Biochemist: The target is a NIPSNAP domain-containing protein from Oxalobacteraceae, possibly just one domain of it: MSMNLVVLIKIKYGRVEEAVSILKEIAQFLEPHGWKLLASYTPFIGDLGHLYDIWEVPDANAVPNALTALAGNKKWEEVFARWSDVCESEHISVCAKVI

The starting binder is a nanobody, numbered sequentially rather than by an antibody scheme: QVQLQESGGGLVQPGGSLRLSCAASGSISNFYRMGWYRQTPGNQRELVATISRSGNTFYADSLKGRFTISRENAENTVYLQMNSLKPEDTAIYYCKYFQITEFFTGETYWGQGTQVTVSS

Backbone model:
């Protein structure tokens, strides 16, 4: 049964556009593992410097399964390195769709 | 909660070498990268090098060949070997730790900073 991930991400000051570029690369790596990026939002008003990402994923184990499968992949590790450079924090919720 | 312990800075002449050390302890996840950033007065912290738990390295382009990052598996400790140091390498070097936890949280931790000074 597919589920949705909602990811709230705090981005290092001034680097939201860079983070969006990296997110597109992340999405390419995650797609073979059943992740589909549905949308990514950055507040126009409100908590600036954040991303709100909406994913469709195969099940509740999507995060550890993908991270485990990609561990040691050189190209993934380089993208993750760049992500860790721009990401201050992130919170990932596995969500049920209510509407 | 991750604690970082840094060591290895100091004063060195141009062309000299230093080795920085950073040890992570506490709630360590299976999915992390550690490394160093450096900061000069009036500037933002800039990437120097990072290494993943699996040993994948990433370097700032300008430092290629002079600096080597490595890790010690048993203690979640990383080392930065800095060779052929130049006056422009003078900065505060901060250990950085980033992880994705088992509770799906991405977390960043910074060390206290270690002064490296390259001058005659």
């Amino acid at each position: 049964m597919s589920m949705n991930l909602v990811v709230l991400i705090k981005i290092k000051y001034g680097r939201v556009e860079e983070a969006v570029s990296i997110l597109k690369e992340i999405a390419q790596f995650l797609e073979p593992h059943g992740w589909k990026l549905l949308a990514s939002y950055t507040p126009f008003i409100g908590d600036l410097g954040h991303l709100y990402d909406i994913w469709e994923v195969p099940d509740a184990n999507a995060v550890p399964n993908a991270l485990t499968a990609l561990a040691g992949n050189k190209k993934w590790e380089e993208v993750f390195a760049r992500w860790s450079d721009v990401c201050e924090s992130e919170h990932i919720s596995v969500c049920a769709k209510v509407i | 909660q991750v604690q970082l312990q840094e060591s290895g800075g100091g004063l060195v002449q141009p062309g000299g070498s230093l080795r920085l050390s950073c040890a992570a302890s506490g709630s360590i996840s299976n999915f992390y990268r550690m490394g160093w950033y450096r900061q000069t007065p009036g500037n933002q912290r800039e990437l120097v090098a990072t290494i993943s738990r699996s040993g994948n390295t990433f370097y700032a382009d300008s430092l290629k060949g002079r600096f080597t990052i490595s890790r010690e598996n048993a203690e979640n400790t990383v080392y930065l070997q800095m060779n052929s140091l130049k006056p422009e390498d003078t900065a505060i070097y901060y250990c950085k730790y980033f992880q994705i936890t088992e509770f799906f949280t991405g977390e960043t931790y910074w060390g206290q900073g270690t002064q490296v000074t390259v001058s005659s």

What does the site look like?

Structural biologist: The target's helices contribute hydrophobic residues such as Val63, Leu67 and Phe80, and charged ones such as Glu77, Arg82 and Asp85. A strand runs from Glu88 to Ile92, and loops add Lys12, Tyr13 and Cys87. Every structure and every verdict on binding here is computed, not measured. The starting nanobody cannot be placed reliably on the target.

Biochemist: Let's call the best design at each point the parent sequence. What does R33F, in CDR1, do?

Structural biologist: It ranks about the same, so Arg33 stays. The replacement trades a positive charge for an aromatic ring, but neither version has a dependable pose from which to read contacts.

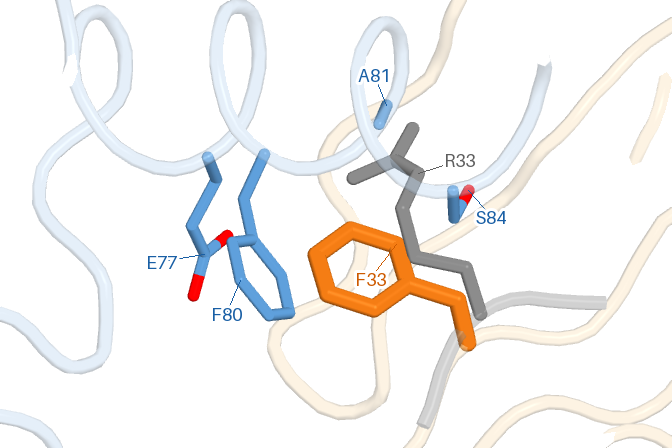
R33F is shown with target Glu77, Phe80, Ala81 and Ser84, with the old side chain gray, the new one orange and target residues blue. Dashes in these pictures mark polar contacts in a single prediction; the text follows the consensus of the predictions, so the two can differ.

Biochemist: What about F58N/G106R, in CDR2 and CDR3?

Structural biologist: That variant ranks worse and is dropped. CDR2 loses a ring while CDR3 gains a long, charged side chain. With the binding mode uncertain before and after, contacts cannot explain the result.

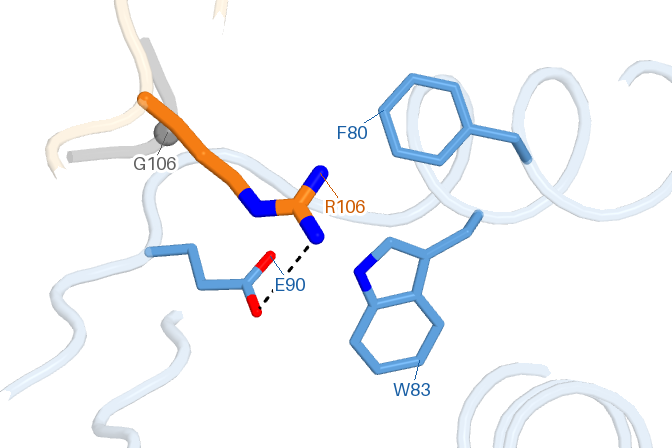
G106R is shown with target Phe80, Trp83 and Glu90.

Biochemist: How does F103N, in CDR3, fare?

Structural biologist: It is predicted to stabilize the complex and enters the parent sequence. A credible pose now emerges, although Asn103 only grazes target Ile92. I infer that removing the bulky ring helps the loop settle, since the new side chain offers little direct contact.

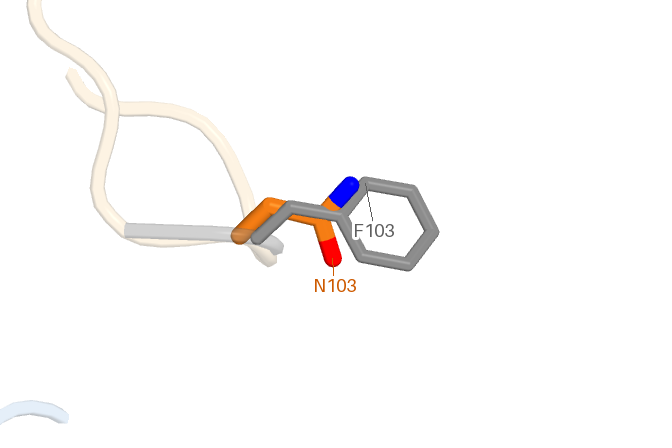
F103N is shown with no target residue near enough to draw.

Biochemist: And G106Q, in the same loop?

Structural biologist: It ranks far worse, so Gly106 stays. The glycine makes a backbone-to-backbone hydrogen bond with Glu90 in the target's strand, whereas the glutamine variant has no reliable placement. A long side chain may prevent the two backbones from approaching closely.

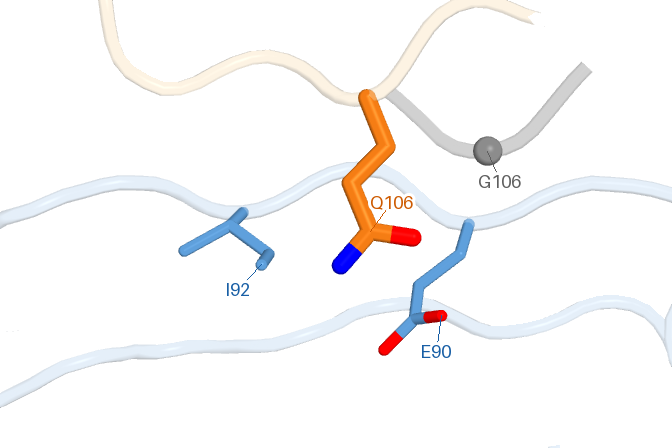
G106Q is shown with target Glu90 and Ile92.

Biochemist: What happens with F98L/G106I, both in CDR3?

Structural biologist: The pair is predicted to destabilize the complex greatly and is discarded. In the parent sequence, Phe98 rests against target Phe80, Ser84 and Cys87, and Gly106 pairs with target Glu90. The variant's pose is uncertain. Losing the ring, crowding the strand with a branched isoleucine, or both could be responsible.

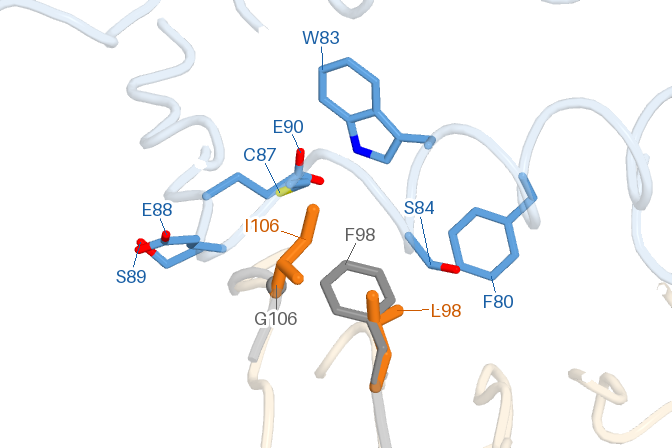
F98L/G106I is overlaid on the earlier pose, with target residues including Phe80, Ser84, Cys87 and Glu90.

Biochemist: How about R33K/F104K, in CDR1 and CDR3?

Structural biologist: This ranks far worse, and neither lysine is kept. Arg33 lies against target Phe80 and Ala81, while Phe104 touches target Val63, Pro64 and Ile92 and pairs its backbone with that of Ile92. No trustworthy pose survives. Lysine lacks arginine's flat guanidinium group, and a charge at 104 may suit that hydrophobic patch poorly, but the effects cannot be separated.

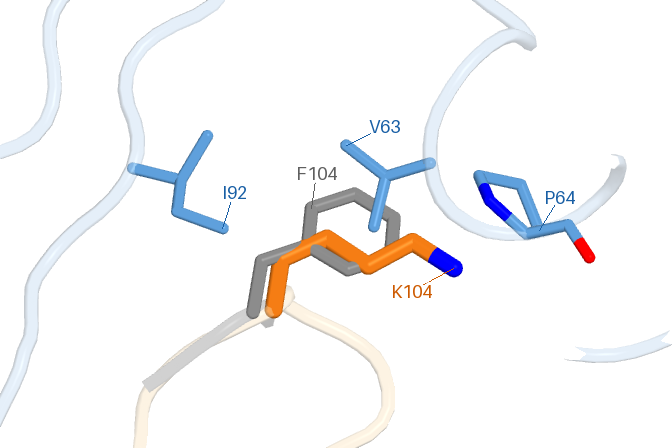
F104K is overlaid on the earlier pose, with target Val63, Pro64 and Ile92.

Biochemist: What does F58E/G106Q give?

Structural biologist: It ranks far worse, leaving the parent sequence unchanged. Phe58 normally leans on target Ala81 and Arg82, and Gly106 bonds to target Glu90, but this variant cannot be positioned with confidence. G106Q alone already carries a large penalty, so we learn little about glutamate at 58.

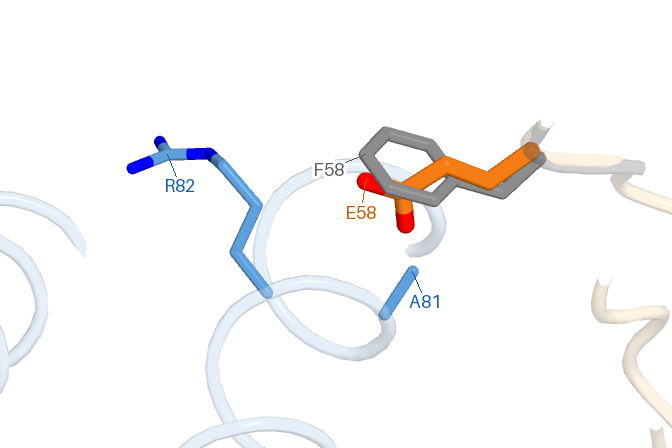
F58E is overlaid on the earlier pose, with target Ala81 and Arg82.

Biochemist: And F58Y/G106S?

Structural biologist: This variant ranks better, and both replacements carry forward. Tyr58 preserves the ring's contacts with target Ala81 and Arg82. Ser106 keeps the backbone pairing with target Glu90, adds another hydrogen bond to it, and fits against both Ser89 and Glu90, although binder Ile100 loses touch with Glu90. Serine seems small enough to fit while offering a hydroxyl, but the tyrosine may contribute too.

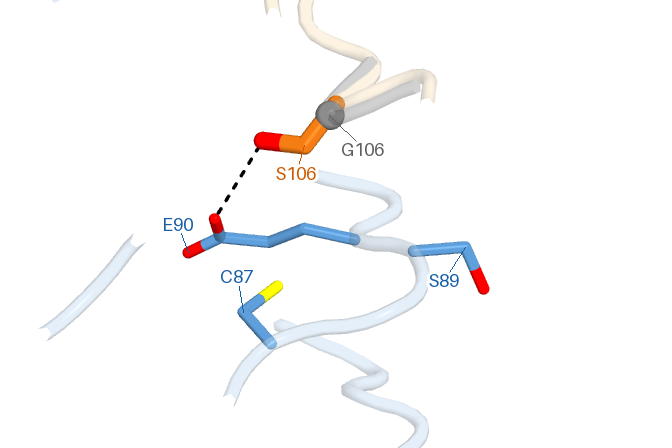
G106S is shown with target Cys87, Ser89 and Glu90.

Biochemist: Where does F98G/S106T land?

Structural biologist: It is predicted to destabilize the complex severely and is set aside. Phe98's contacts around target Phe80 and Ser106's bonds to target Glu90 give way to an unresolved pose. Glycine probably leaves a gap where the ring sits, and threonine's extra methyl may crowd the strand. Either could account for the loss.

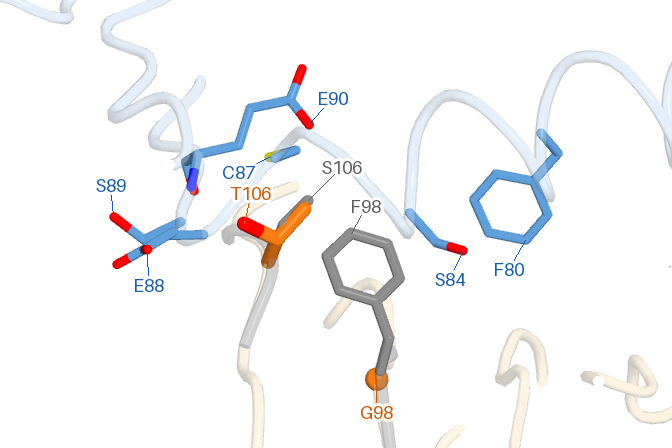
F98G/S106T is overlaid on the earlier pose, with target residues including Phe80, Cys87, Ser89 and Glu90.

Biochemist: What about I100V/E102P, in CDR3?

Structural biologist: It ranks better and becomes the parent sequence. Val100 touches target Leu67 and Phe80, as isoleucine does, and neither glutamate nor proline at 102 makes a persistent contact. The contacts therefore do not explain the gain. Proline might stiffen the loop, or removing a negative charge might help near an acidic site.

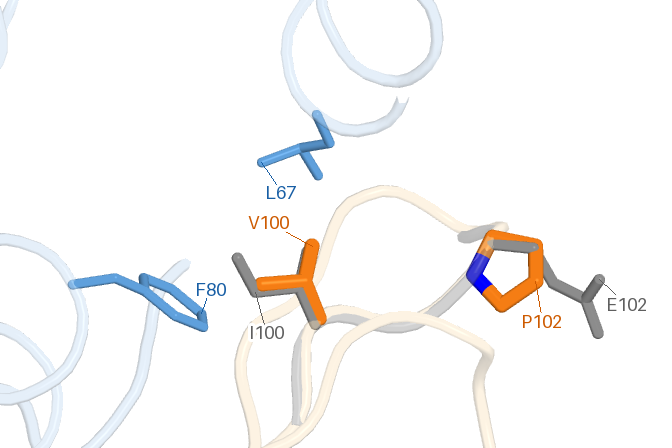
I100V/E102P is shown with target Leu67 and Phe80.

Biochemist: How does Y58P/T105E, in CDR2 and CDR3, compare?

Structural biologist: It ranks far worse and is not retained. Tyr58 covers target Ala81 and Arg82, and Thr105 meets target His91, while the variant has no convincing placement. Proline could distort the CDR2 backbone, and glutamate at 105 could be repelled by the glutamates of the target's strand.

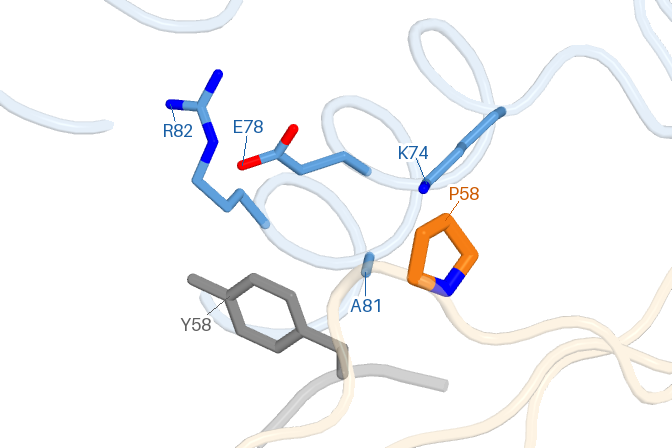
Y58P is overlaid on the earlier pose, with target Lys74, Glu78, Ala81 and Arg82.

Biochemist: What comes of F98Y/T105N?

Structural biologist: Together they are predicted to stabilize the complex, and both are kept. Tyr98 retains the contacts with target Phe80, Ser84 and Cys87 and adds a hydrogen bond to Glu90. Asn105 still meets target His91, now touches Glu90, and hydrogen bonds to the backbone of Ile92.

The rest of the interface adjusts. Binder Ser106 gains a bond to the target's Glu90 backbone, and binder Thr108 settles against target Glu88, pairing backbones with it. Meanwhile, binder Phe31 loses target Thr68, Val100 loses target Leu67, and Phe104 loses its backbone bond to target Ile92. Fuller bonding along the strand plausibly outweighs those losses, though neither replacement can take sole credit.

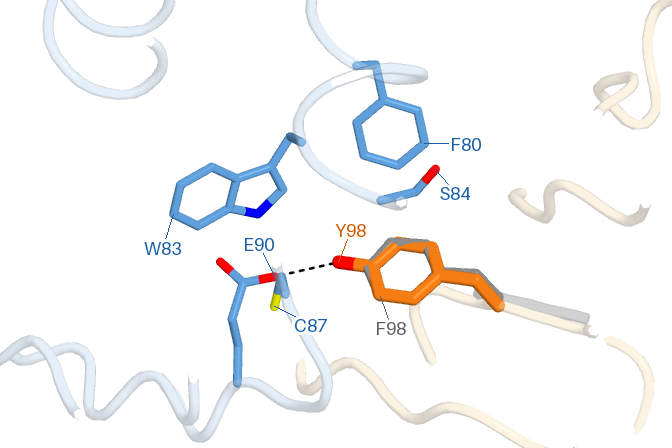
F98Y is shown with target Phe80, Trp83, Ser84, Cys87 and Glu90.

Biochemist: And F31I, in CDR1?

Structural biologist: The variant ranks better, so Ile31 joins the parent sequence. Phe31 contacts target Leu67, whereas isoleucine sits against target Phe80. This gain belongs to a single replacement, and it suggests that a compact, branched side chain fits this hydrophobic surface better than a ring.

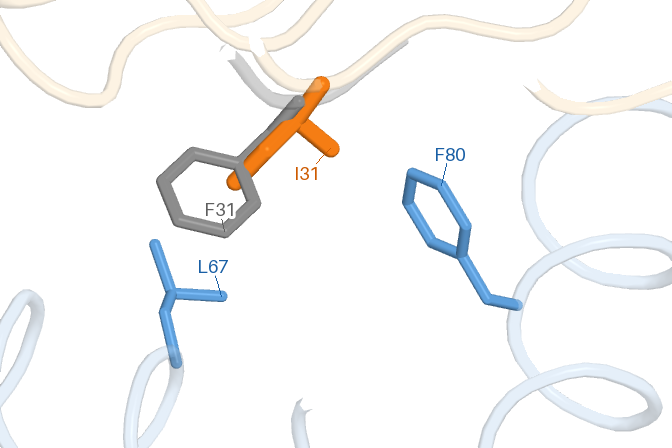
F31I is shown with target Leu67 and Phe80.

Biochemist: What is the effect of Y98R/V100L?

Structural biologist: The pair is predicted to destabilize the complex sharply, so Tyr98 and Val100 remain. Both touch target Phe80, and the tyrosine also bonds to target Glu90. After replacement, the pose is no longer dependable. Arginine could in principle pair with a glutamate, but it may not reproduce the ring's fit, and leucine may have an awkward shape where valine and isoleucine are accommodated.

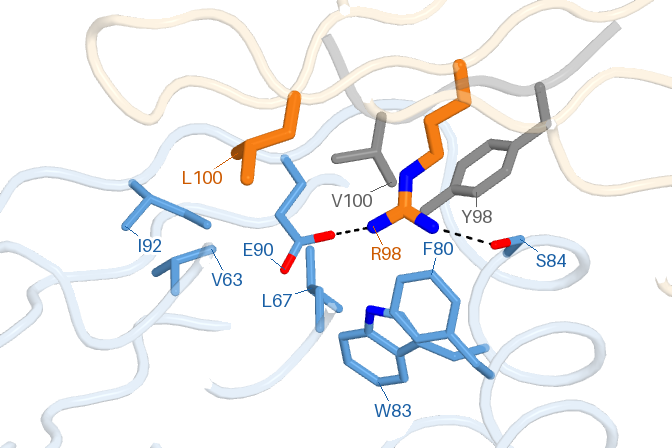
Y98R/V100L is shown with target residues including Leu67, Phe80, Ser84 and Glu90.

Biochemist: How about N56F/F104G, in CDR2 and CDR3?

Structural biologist: It ranks better, and both replacements are adopted. Asn56 touches target Glu77, while Phe56 extends across Glu77 and Glu78, presumably along their aliphatic portions. Phe104's contacts with target Val63, Pro64 and Leu67 shrink to a light brush of glycine against Val63 and Ile92. Binder Ile31 also gains target Leu67, and Asn105 loses target Glu90. The ring at 104 is dispensable in this setting, and removing it may let neighbouring residues resettle, but the gain could come from either position.

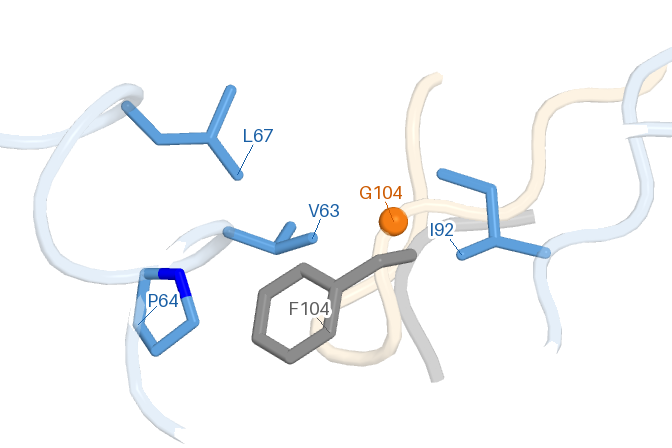
F104G is shown with target Val63, Pro64, Leu67 and Ile92.

Biochemist: What does F56S/Y58K, in CDR2, do?

Structural biologist: Its rank is essentially unchanged, and the parent sequence stands. Ser56 keeps target Glu77 but loses Glu78, and Lys58 keeps target Ala81 but loses Arg82. The salt bridge from binder Arg33 to target Glu77 also disappears. The contacts do not explain why this costs so little, but these CDR2 positions appear tolerant.

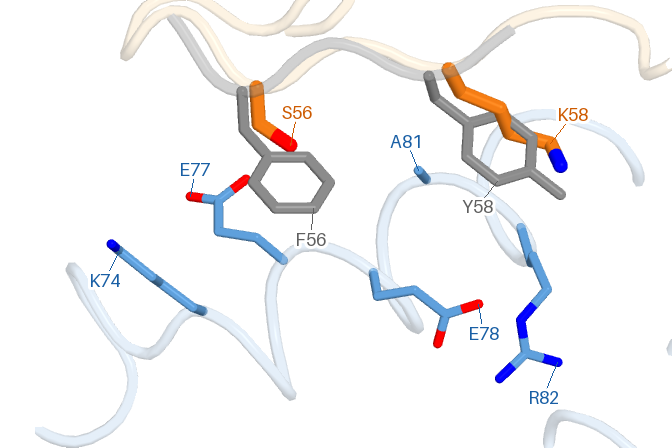
F56S/Y58K is shown with target Lys74, Glu77, Glu78, Ala81 and Arg82.

Biochemist: Which design is best overall?

Structural biologist: The one carrying F31I/N56F/F58Y/F98Y/I100V/E102P/F103N/F104G/T105N/G106S. It ranks far better than the start and has a confidently predicted interface. Its sequence is: QVQLQESGGGLVQPGGSLRLSCAASGSISNIYRMGWYRQTPGNQRELVATISRSGFTYYADSLKGRFTISRENAENTVYLQMNSLKPEDTAIYYCKYYQVTPNGNSETYWGQGTQVTVSS

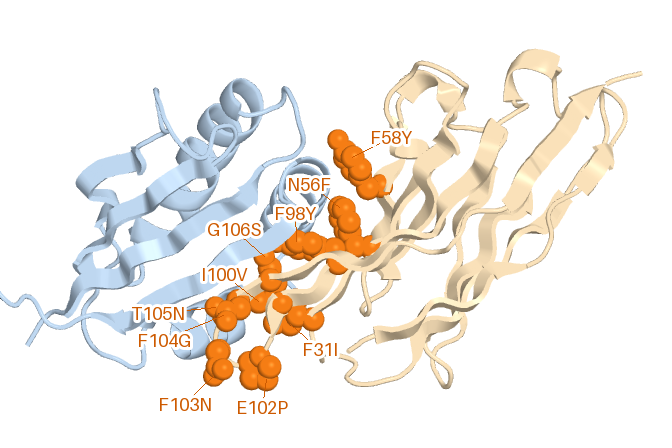
The whole final complex is shown with the target pale blue, the binder pale orange and side chains that differ from the start as orange spheres.

Biochemist: So what does this target want from a binder?

Structural biologist: The predictions favor hydrophobic cover over target Phe80 combined with hydrogen bonding along the target's strand. Binder Ile31, Arg33, Tyr98 and Val100 surround Phe80, with compact, branched side chains suiting 31 and 100. Tyrosine at 98 links the two regions, laying its ring on the helix while bonding to target Glu90. Small polar residues follow the strand: binder Asn105, Ser106 and Thr108 bond to target Ile92, Glu90 and Glu88, respectively.

Around that core, binder Arg33 and Ser54 engage target Glu77, and Lys96 bonds to the backbone of target Ser84. In the framework, Tyr37 bonds to target Asp85 and the Arg45 backbone to target Lys12, though no variant isolates these surrounding bonds. Rings at binder positions 56 and 58 lie on the helix, but a serine and lysine pair does about as well.

The predictions also favor a CDR3 without phenylalanine at 103, and they accept glycine at 104. The clearest thing to avoid is bulk at 106, as glutamine shows. Losing the ring at 98, placing a charge at 104 or 105, and putting proline at 58 also look unfavorable, although those warnings rest only on paired replacements.